The target was an ESAT-6-like protein: MANQFTVTTAELNQKAGELRANNRNLTTQIENLKNQHSALHGMWEGEAKNAFDKAFNQDIQQMHDFYTEINKYVDKLAEIAKTYEQAEARNVETAHIRTYK

The starting design was a 90-residue minibinder: DEEDEEIEELEKEAEALAEELSKGDSEGAKILLALLSKPISQMKKLKKAASSSSSSSSSEIVKAIKKLLRAALKVFSTIAINIAIIFDLQ

Folding the sequences together gives this model.
């Protein structure tokens, strides 16, 4: 007995909000990561530092790419939620009348 | 050493997150797994280099590496949570 929930408009909006909030947190966390790297930067010199800086910059770029892709996905969710709101309002109206009987 | 114990704890957290992500077969999970492996590898290299110097400044370098790794793990955890939310929607 499994009544699987389909994704409702409310669930889409809630998850889109969570993604958006987490992505704002991600921006702050990336900035803090950069700050910790900068603080470490003055503590030693040499080839190991240069290799680490190169790898770190590549990782930062990948983190920004994730941030960008999550924002694109959130925008898609907002569009889908708008479409569902129109169809869901019609379906909820029908179910709402039956429930109150 | 207290600092070494914290680094080991962070490694375990990163490995646990990587294990959860490997249950998914998406392109996002593959990218995140690659991202998680880099901070761990870089931290081990820097910890080895700091141990070789055997000066009081190497303790300060290890503290800075720990802060950097903790900041990196926060980033990866947030990305992983977002990927998990996306998979729950699909």
């Amino acid at each position: 007995m499994a009544n699987q929930f389909t994704v409702t408009t409310a669930e889409l909006n809630q998850k889109a909000g969570e993604l958006r909030a987490n992505n704002r947190n991600l921006t702050t966390q990336i900035e803090n990561l950069k700050n910790q790297h900068s603080a470490l930067h003055g503590m030693w010199e040499g080839e190991a530092k240069n290799a680490f800086d190169k790898a770190f910059n590549q990782d930062i770029q990948q983190m920004h790419d994730f941030y960008t892709e999550i924002n694109k996905y959130v925008d898609k969710l907002a569009e889908i939620a708008k479409t569902y709101e129109q169809a869901e309002a019609r379906n909820v109206e029908t179910a709402h009348i039956r429930t109150y009987k | 050493d207290e600092e070494d114990e914290e680094i080991e704890e962070l490694e375990k957290e990163a490995e646990a997150l990587a294990e959860e992500l490997s249950k998914g077969d998406s392109e996002g999970a593959k990218i995140l797994l690659a991202l998680l492996s880099k901070p761990i590898s870089q931290m081990k290299k820097l910890k080895k280099a700091a141990s070789s110097s055997s000066s009081s400044s190497s303790s300060e370098i290890v503290k800075a590496i720990k802060k950097l790794l903790r900041a990196a793990l926060k980033v990866f955890s947030t990305i992983a949570i977002n990927i998990a939310i996306i998979f729950d929607l699909q």

The site was a long, mostly hydrophobic face of the target's helices. The binder's third helix lay along it, from target L40 and M43, past L33 and L26, to L19 and Y73. Its second helix covered target W44, F52 and F66 and made a salt bridge to D59. All structures were computed, and every outcome is a prediction drawn from a modelled interface, not a measurement.

Mutations were always in the binder, and each variant was built on and compared with the template, the best design so far.

Under E60R and Q90E, the predicted interface became neither stronger nor weaker. Position 60 only grazed target M43 with either charge, and the terminal residue 90 only grazed target Y73. Such marginal contacts probably gave the charges little to act on.

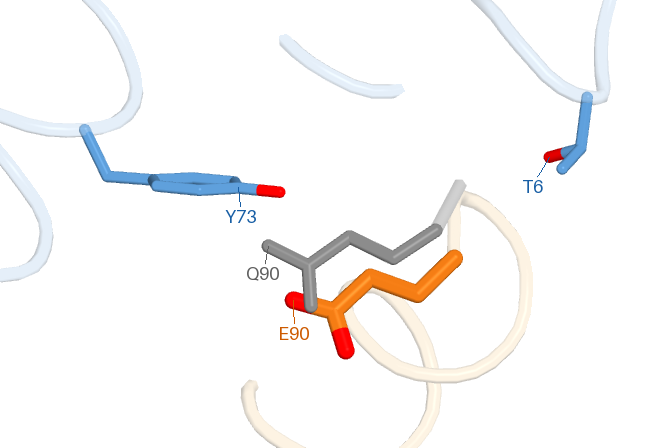
Q90E near target T6 and Y73, with the old side chain gray, the new one orange and target residues blue. Here and below, any dashes link polar atoms that lie close in one sampled model; a bond that most other predictions lack is treated as absent in the text.

Q42M with I65L was predicted to be a neutral change. In the second helix, methionine kept the glutamine's contact with target F52 and also reached D59. In the third, leucine rested on target L40 just as its isomer had.

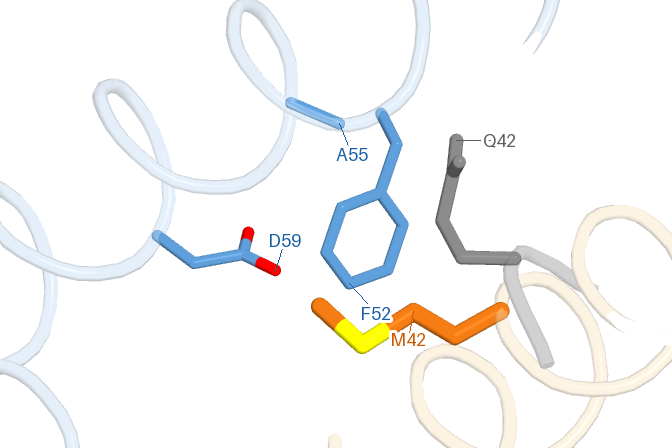
Q42M beside target F52, A55 and D59.

Carrying I31V and A64V, the binder was expected to attach about as firmly as before. Residue 31 had no lasting contact in either form. V64 added target A39 to the alanine's partners, L40 and M43, and binder E60 settled against target M43. There seemed to be room for a larger side chain, but no reward for it.

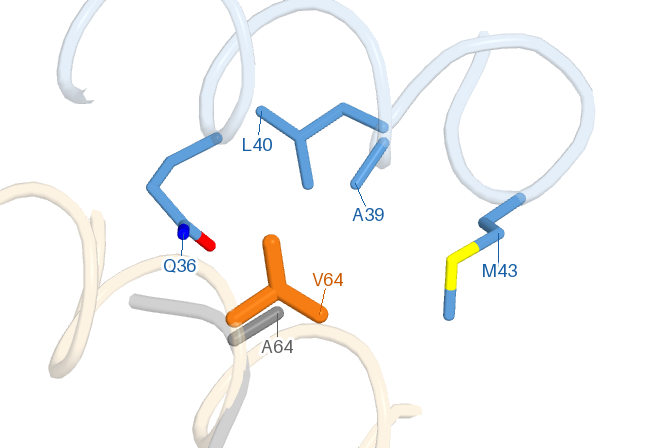
A64V among target Q36, A39, L40 and M43.

For this binder, K67R with L89M was neutral in the model. Arginine, like lysine, only brushed target Q36. Near the end of the third helix, methionine kept target K15 and L77 and exchanged V7 for Y73, apparently an even trade.

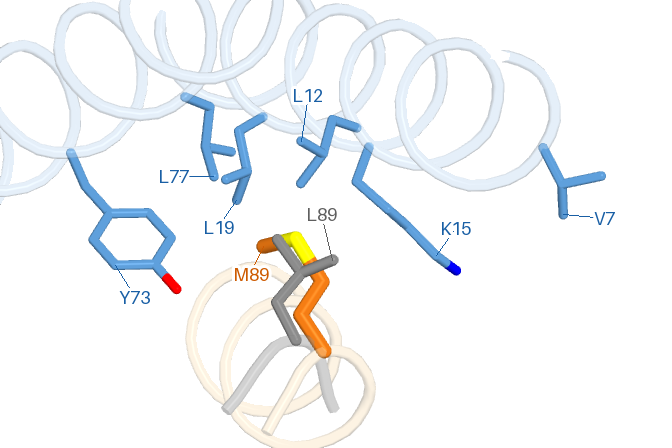
L89M with target V7, L12, K15, L19, Y73 and L77.

K30R and K38R appeared to have no effect on predicted binding. Residue 30 stayed out of the interface. R38 preserved the lysine's salt bridge to target D59 and also lay against that residue, while binder L35 lost target F66.

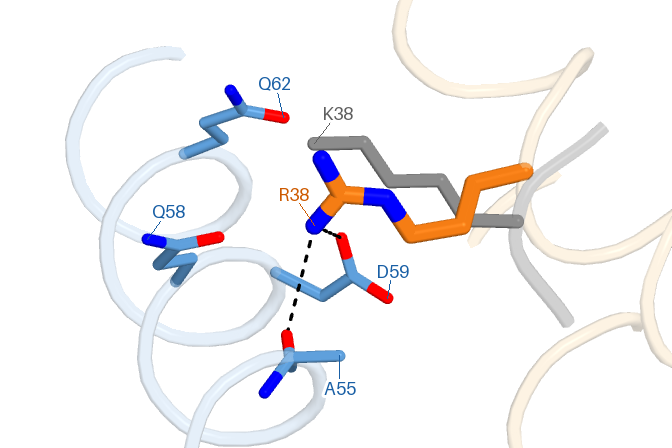
K38R near target A55, Q58, D59 and Q62.

With I31K and L68I, the modelled interface kept about the same strength. Residue 31 still found no steady partner. I68 retained target L33, Q36, H37 and F52 and added L40 and F56, and binder Q42 and I65 gained contacts too. Touching more residues did not by itself make a better design.

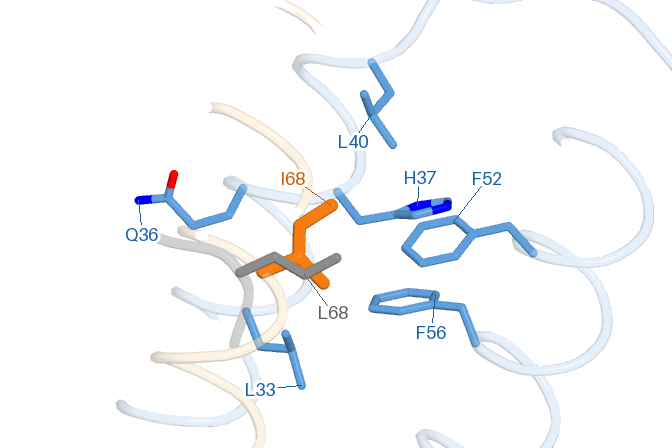
L68I among target L33, Q36, H37, L40, F52 and F56.

K38R with A49Y gave a better predicted binder, which became the template. Arginine's guanidinium group can serve several partners, and here it held the salt bridge to target D59 while hydrogen-bonding to Q58. Tyrosine just reached target W44, where alanine had made no steady contact. Binder P39 gained target M63, binder M43 gained target F52, and binder T78 formed a backbone hydrogen bond with target N22, although binder V75 lost target L26. Since K38R had been neutral alongside K30R, the tyrosine or the combination may have mattered.

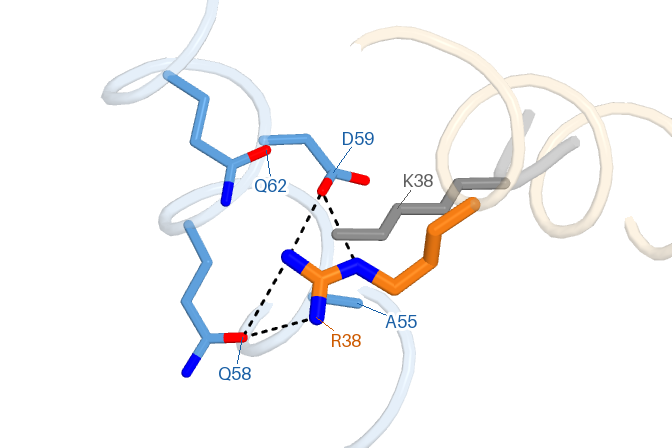
K38R facing target A55, Q58, D59 and Q62.

Carrying S57K and L89F, the binder was predicted to attach more firmly, and both mutations entered the template. Residue 57 made no steady contact before or after. Phenylalanine kept target V7 and K15 but gave up L77, while binder N82 packed against target N22. An aromatic ring may have suited this end of the site, but the contacts did not clearly explain the gain.

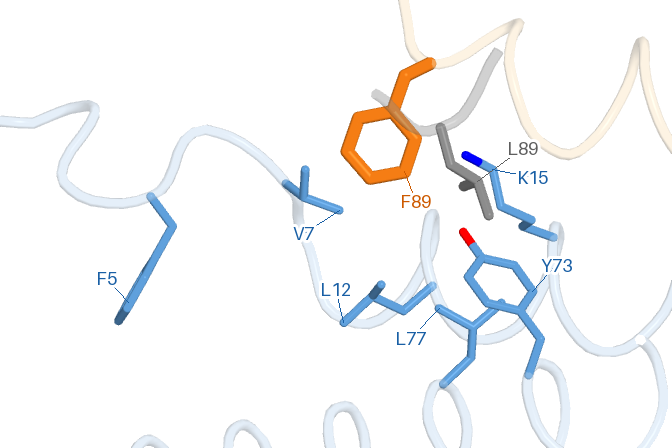
L89F with target F5, V7, L12, K15, Y73 and L77.

L36V with I81T greatly hindered predicted binding. Both side chains shrank: residue 36 lost its light touch on target M63, and residue 81 went from resting on target N22 to grazing it. Binder M43 lost target F52, binder I79 lost target M63, and the backbone hydrogen bond of binder T78 disappeared. The larger residues may have been supporting their neighbours.

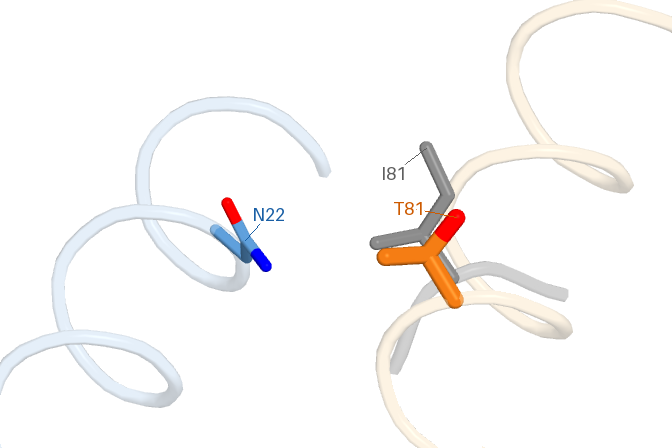
I81T beside target N22.

R38K and Y49F appeared to impair binding severely in the model. Lysine only brushed target D59, without the arginine's salt bridge or its bond to Q58. Phenylalanine, lacking just the hydroxyl, lost target W44, on which the template's tyrosine now rested. Binder P39 and M43 also lost contacts, suggesting that one or both mutated positions helped seat the second helix.

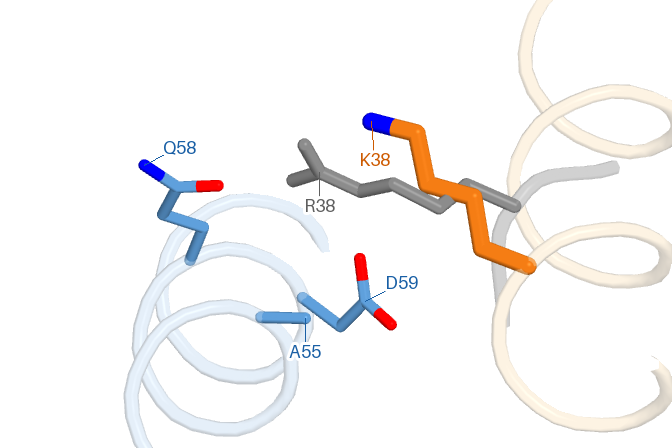
R38K near target A55, Q58 and D59.

Under A72F and V75I, the predicted interface became weaker. Alanine had only skimmed target L33, whereas phenylalanine pressed on L33, F56 and M63. Isoleucine added target L26 to the valine's partners. However, binder P39 and F76 both lost target M63, and binder T78 lost its backbone hydrogen bond. Extra bulk in the centre probably displaced existing packing.

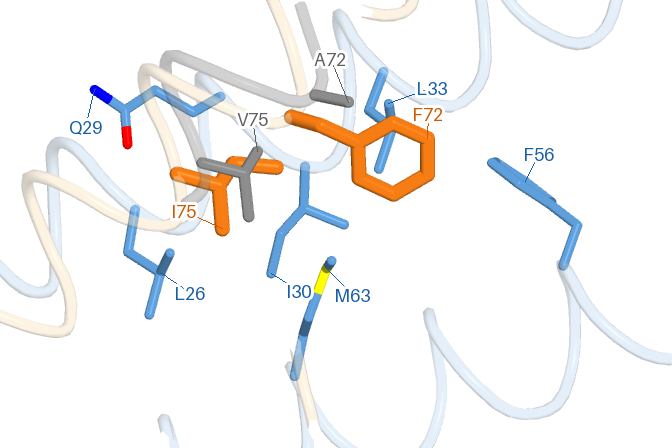
V75I and A72F among target L26, Q29, I30, L33, F56 and M63.

K67N with I79L gave a far worse predicted binder. Residue 67 remained at the fringe, by target Q36. Leucine at 79 kept target L26 and F66 but lost M63, and binder P39, M43 and T78 lost contacts as well. Moving a branch within the hydrophobic core seemed the likelier cause, since isomers of equal size can fit quite differently.

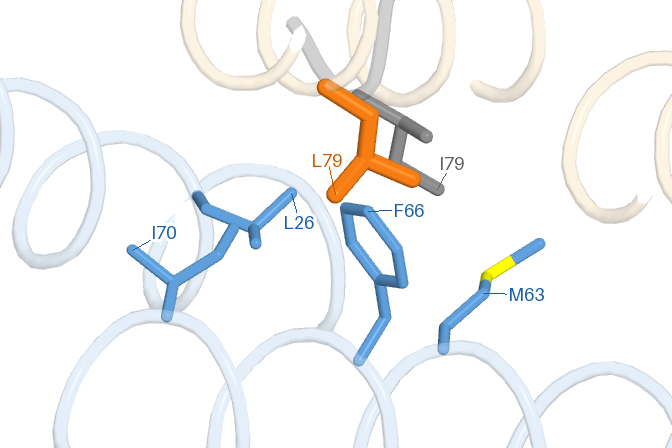
I79L with target L26, M63, F66 and I70.

Carrying Q42L and I65V, the binder was expected to attach much less firmly. Leucine kept target F52 but lost the glutamine's contact with A55, and the shorter valine still met target L40. Binder P39 lost target D59, binder M43 lost target F52, and binder T78 lost its backbone hydrogen bond. The small local changes did not readily explain so large a drop.

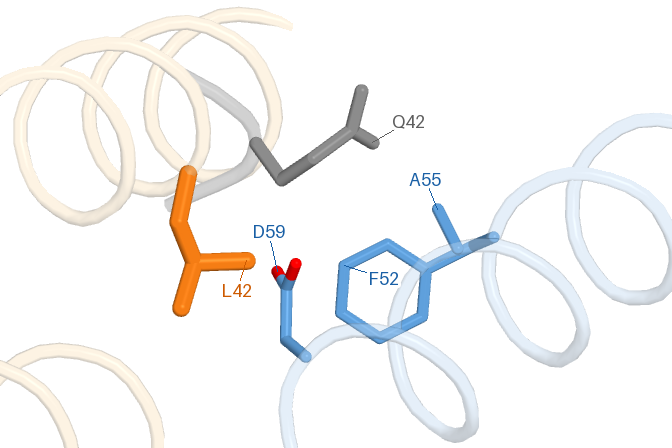
Q42L beside target F52, A55 and D59.

For this binder, A34W with E60Q sharply reduced predicted binding. Alanine had grazed target Q62, but the much larger tryptophan found no steady partner. Residue 60 still only brushed target M43. The losses lay elsewhere, with binder P39 and F76 leaving target M63 and binder I81 leaving target N22, so the effect was probably indirect.

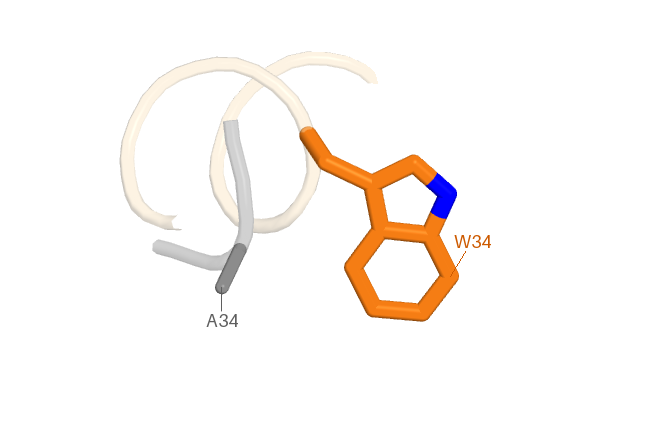
A34W, with no target residue close enough to be drawn.

R38L and K74R appeared to impair modelled binding greatly. Leucine lay against target D59 and M63 but could form neither the salt bridge nor the hydrogen bond of arginine. R74 added only a faint contact with target N32 to the one with Q29, and binder P39 and I79 lost target M63. Covering a carboxylate with hydrocarbon while removing its charged partner was a plausible cost.

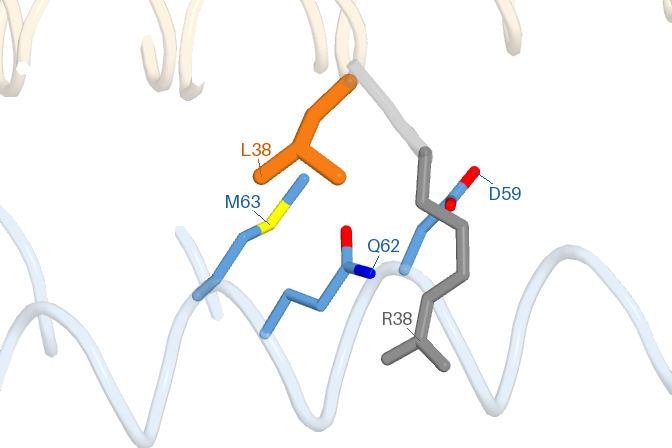
R38L with target D59, Q62 and M63, the old binder laid onto the new pose.

Under I86F and F89Y, the computed interface became far weaker. F86 kept target L19 and Y73 but lost I70, and Y89 lost the phenylalanine's hold on target V7 and K15. Farther along the helix, binder T78 and I79 also lost packing. A bulky ring at 86, a polar hydroxyl at 89, or both may have unseated this end.

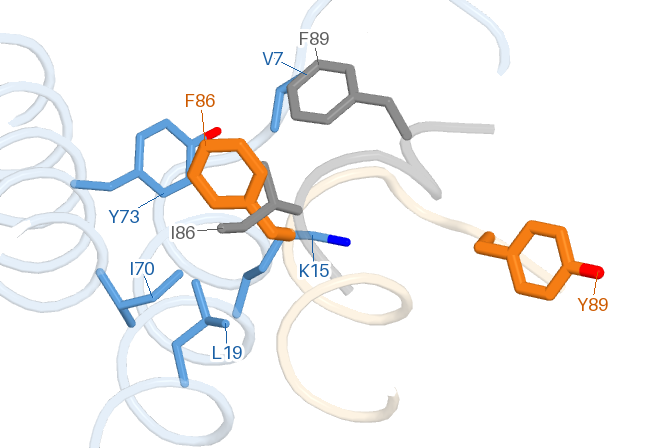
I86F and F89Y with target V7, K15, L19, I70 and Y73.

I83V with F89L was predicted to make a much poorer binder. Valine still met target F66, and leucine even added target F5 and L77 to V7 and K15, so local contacts did not explain the result. Once more, binder M43, T78 and I79 lost interactions. The direction agreed with the earlier gain when F89 arrived, although neither variant isolated it.

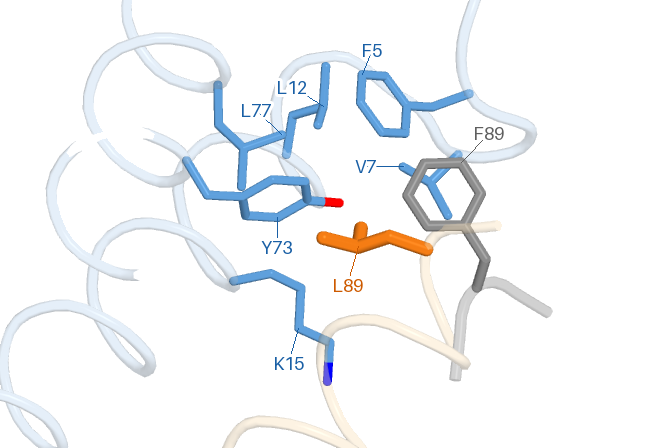
F89L among target F5, V7, L12, K15, Y73 and L77.

Carrying P39V and K67N, the binder was predicted to hold more firmly, and this variant became the template. Valine kept the proline's contact with target D59 but lost M63, while residue 67 still just grazed target Q36. The second helix changed partners: binder I31 and L32 gained target F66, and binder L35 moved from target F66 to D59. Replacing proline restores a backbone NH and may have let the helix settle differently. The gain came despite the loss of binder R38's bond to target Q58 and binder T78's backbone bond, so neither seemed essential. Because K67N was tolerated here, I79L also looked more responsible for the earlier drop.

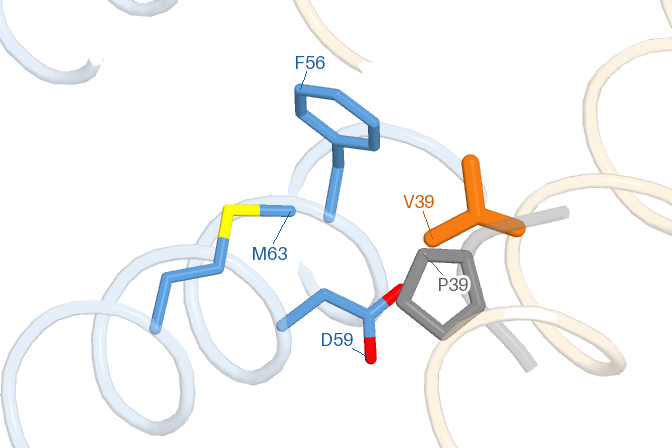
P39V near target F56, D59 and M63.

For this binder, Q42P with F89M left predicted binding about the same, and the template stood. Proline kept target F52 but lost the hydrogen bond that glutamine now made to D59. Methionine kept target K15 and L77 but lost L12, which the ring had reached in this template. Binder L35 regained target F66, while binder M43 lost target F52 and binder I79 lost target M63. Those two losses, common in poorer variants, therefore did not always signal a drop.

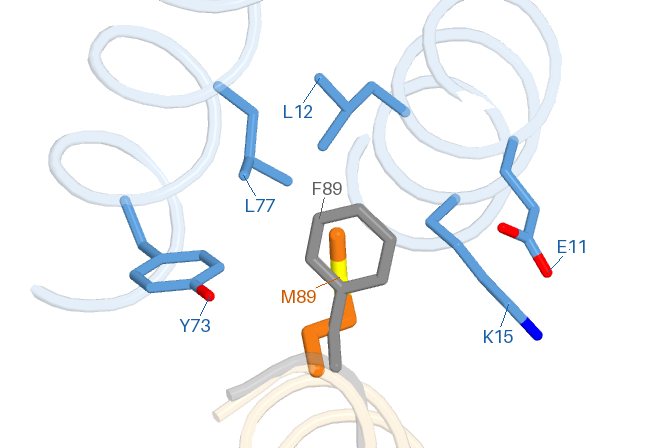
F89M with target E11, L12, K15, Y73 and L77.

The best design carried K38R, P39V, A49Y, S57K, K67N and L89F. It was predicted to bind far better than the start, with a confidently modelled interface.

Its sequence was: DEEDEEIEELEKEAEALAEELSKGDSEGAKILLALLSRVISQMKKLKKYASSSSSSKSSEIVKAIKNLLRAALKVFSTIAINIAIIFDFQ

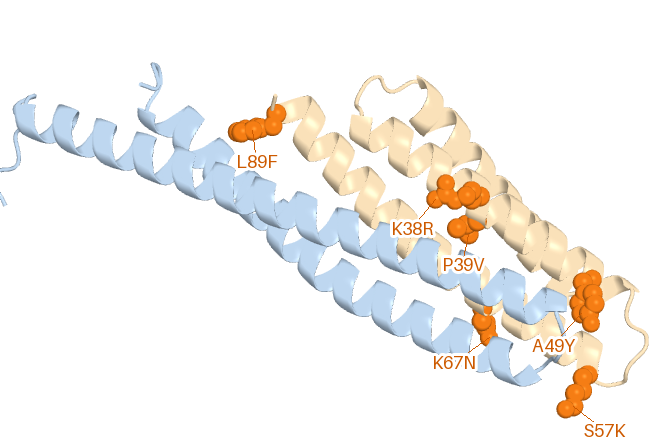
The final complex, with the target pale blue, the binder pale orange and side chains that differ from the start as orange spheres.

For this target, the predictions favored a closely fitted hydrophobic stripe along the binder's third helix. Binder I61, A64 and I65 covered target L40 and M43. Binder L68, V75, F76 and I79 filled the centre around target L26, L33, M63 and F66, with isoleucine apparently preferred at 79. Binder I86 met target L19 and Y73, and a large nonpolar residue at 89, phenylalanine or perhaps methionine, met target K15 and L77. Beside this stripe, the polar binder residues T78 and N82 hydrogen-bonded to target Q29 and N22.

On the second helix, the favored designs had arginine at 38 to pair with target D59, valine in place of proline at 39, packing from 42, 43 and 46 on target F52, and tyrosine at 49 against target W44. The predictions disfavored variants that removed that arginine, enlarged 72 and 75 together, trimmed 36 and 81, or combined F86 with Y89, as well as the pairs Q42L with I65V, A34W with E60Q, and I83V with F89L. Since mutations always came in pairs, each preference at a single position remained an inference.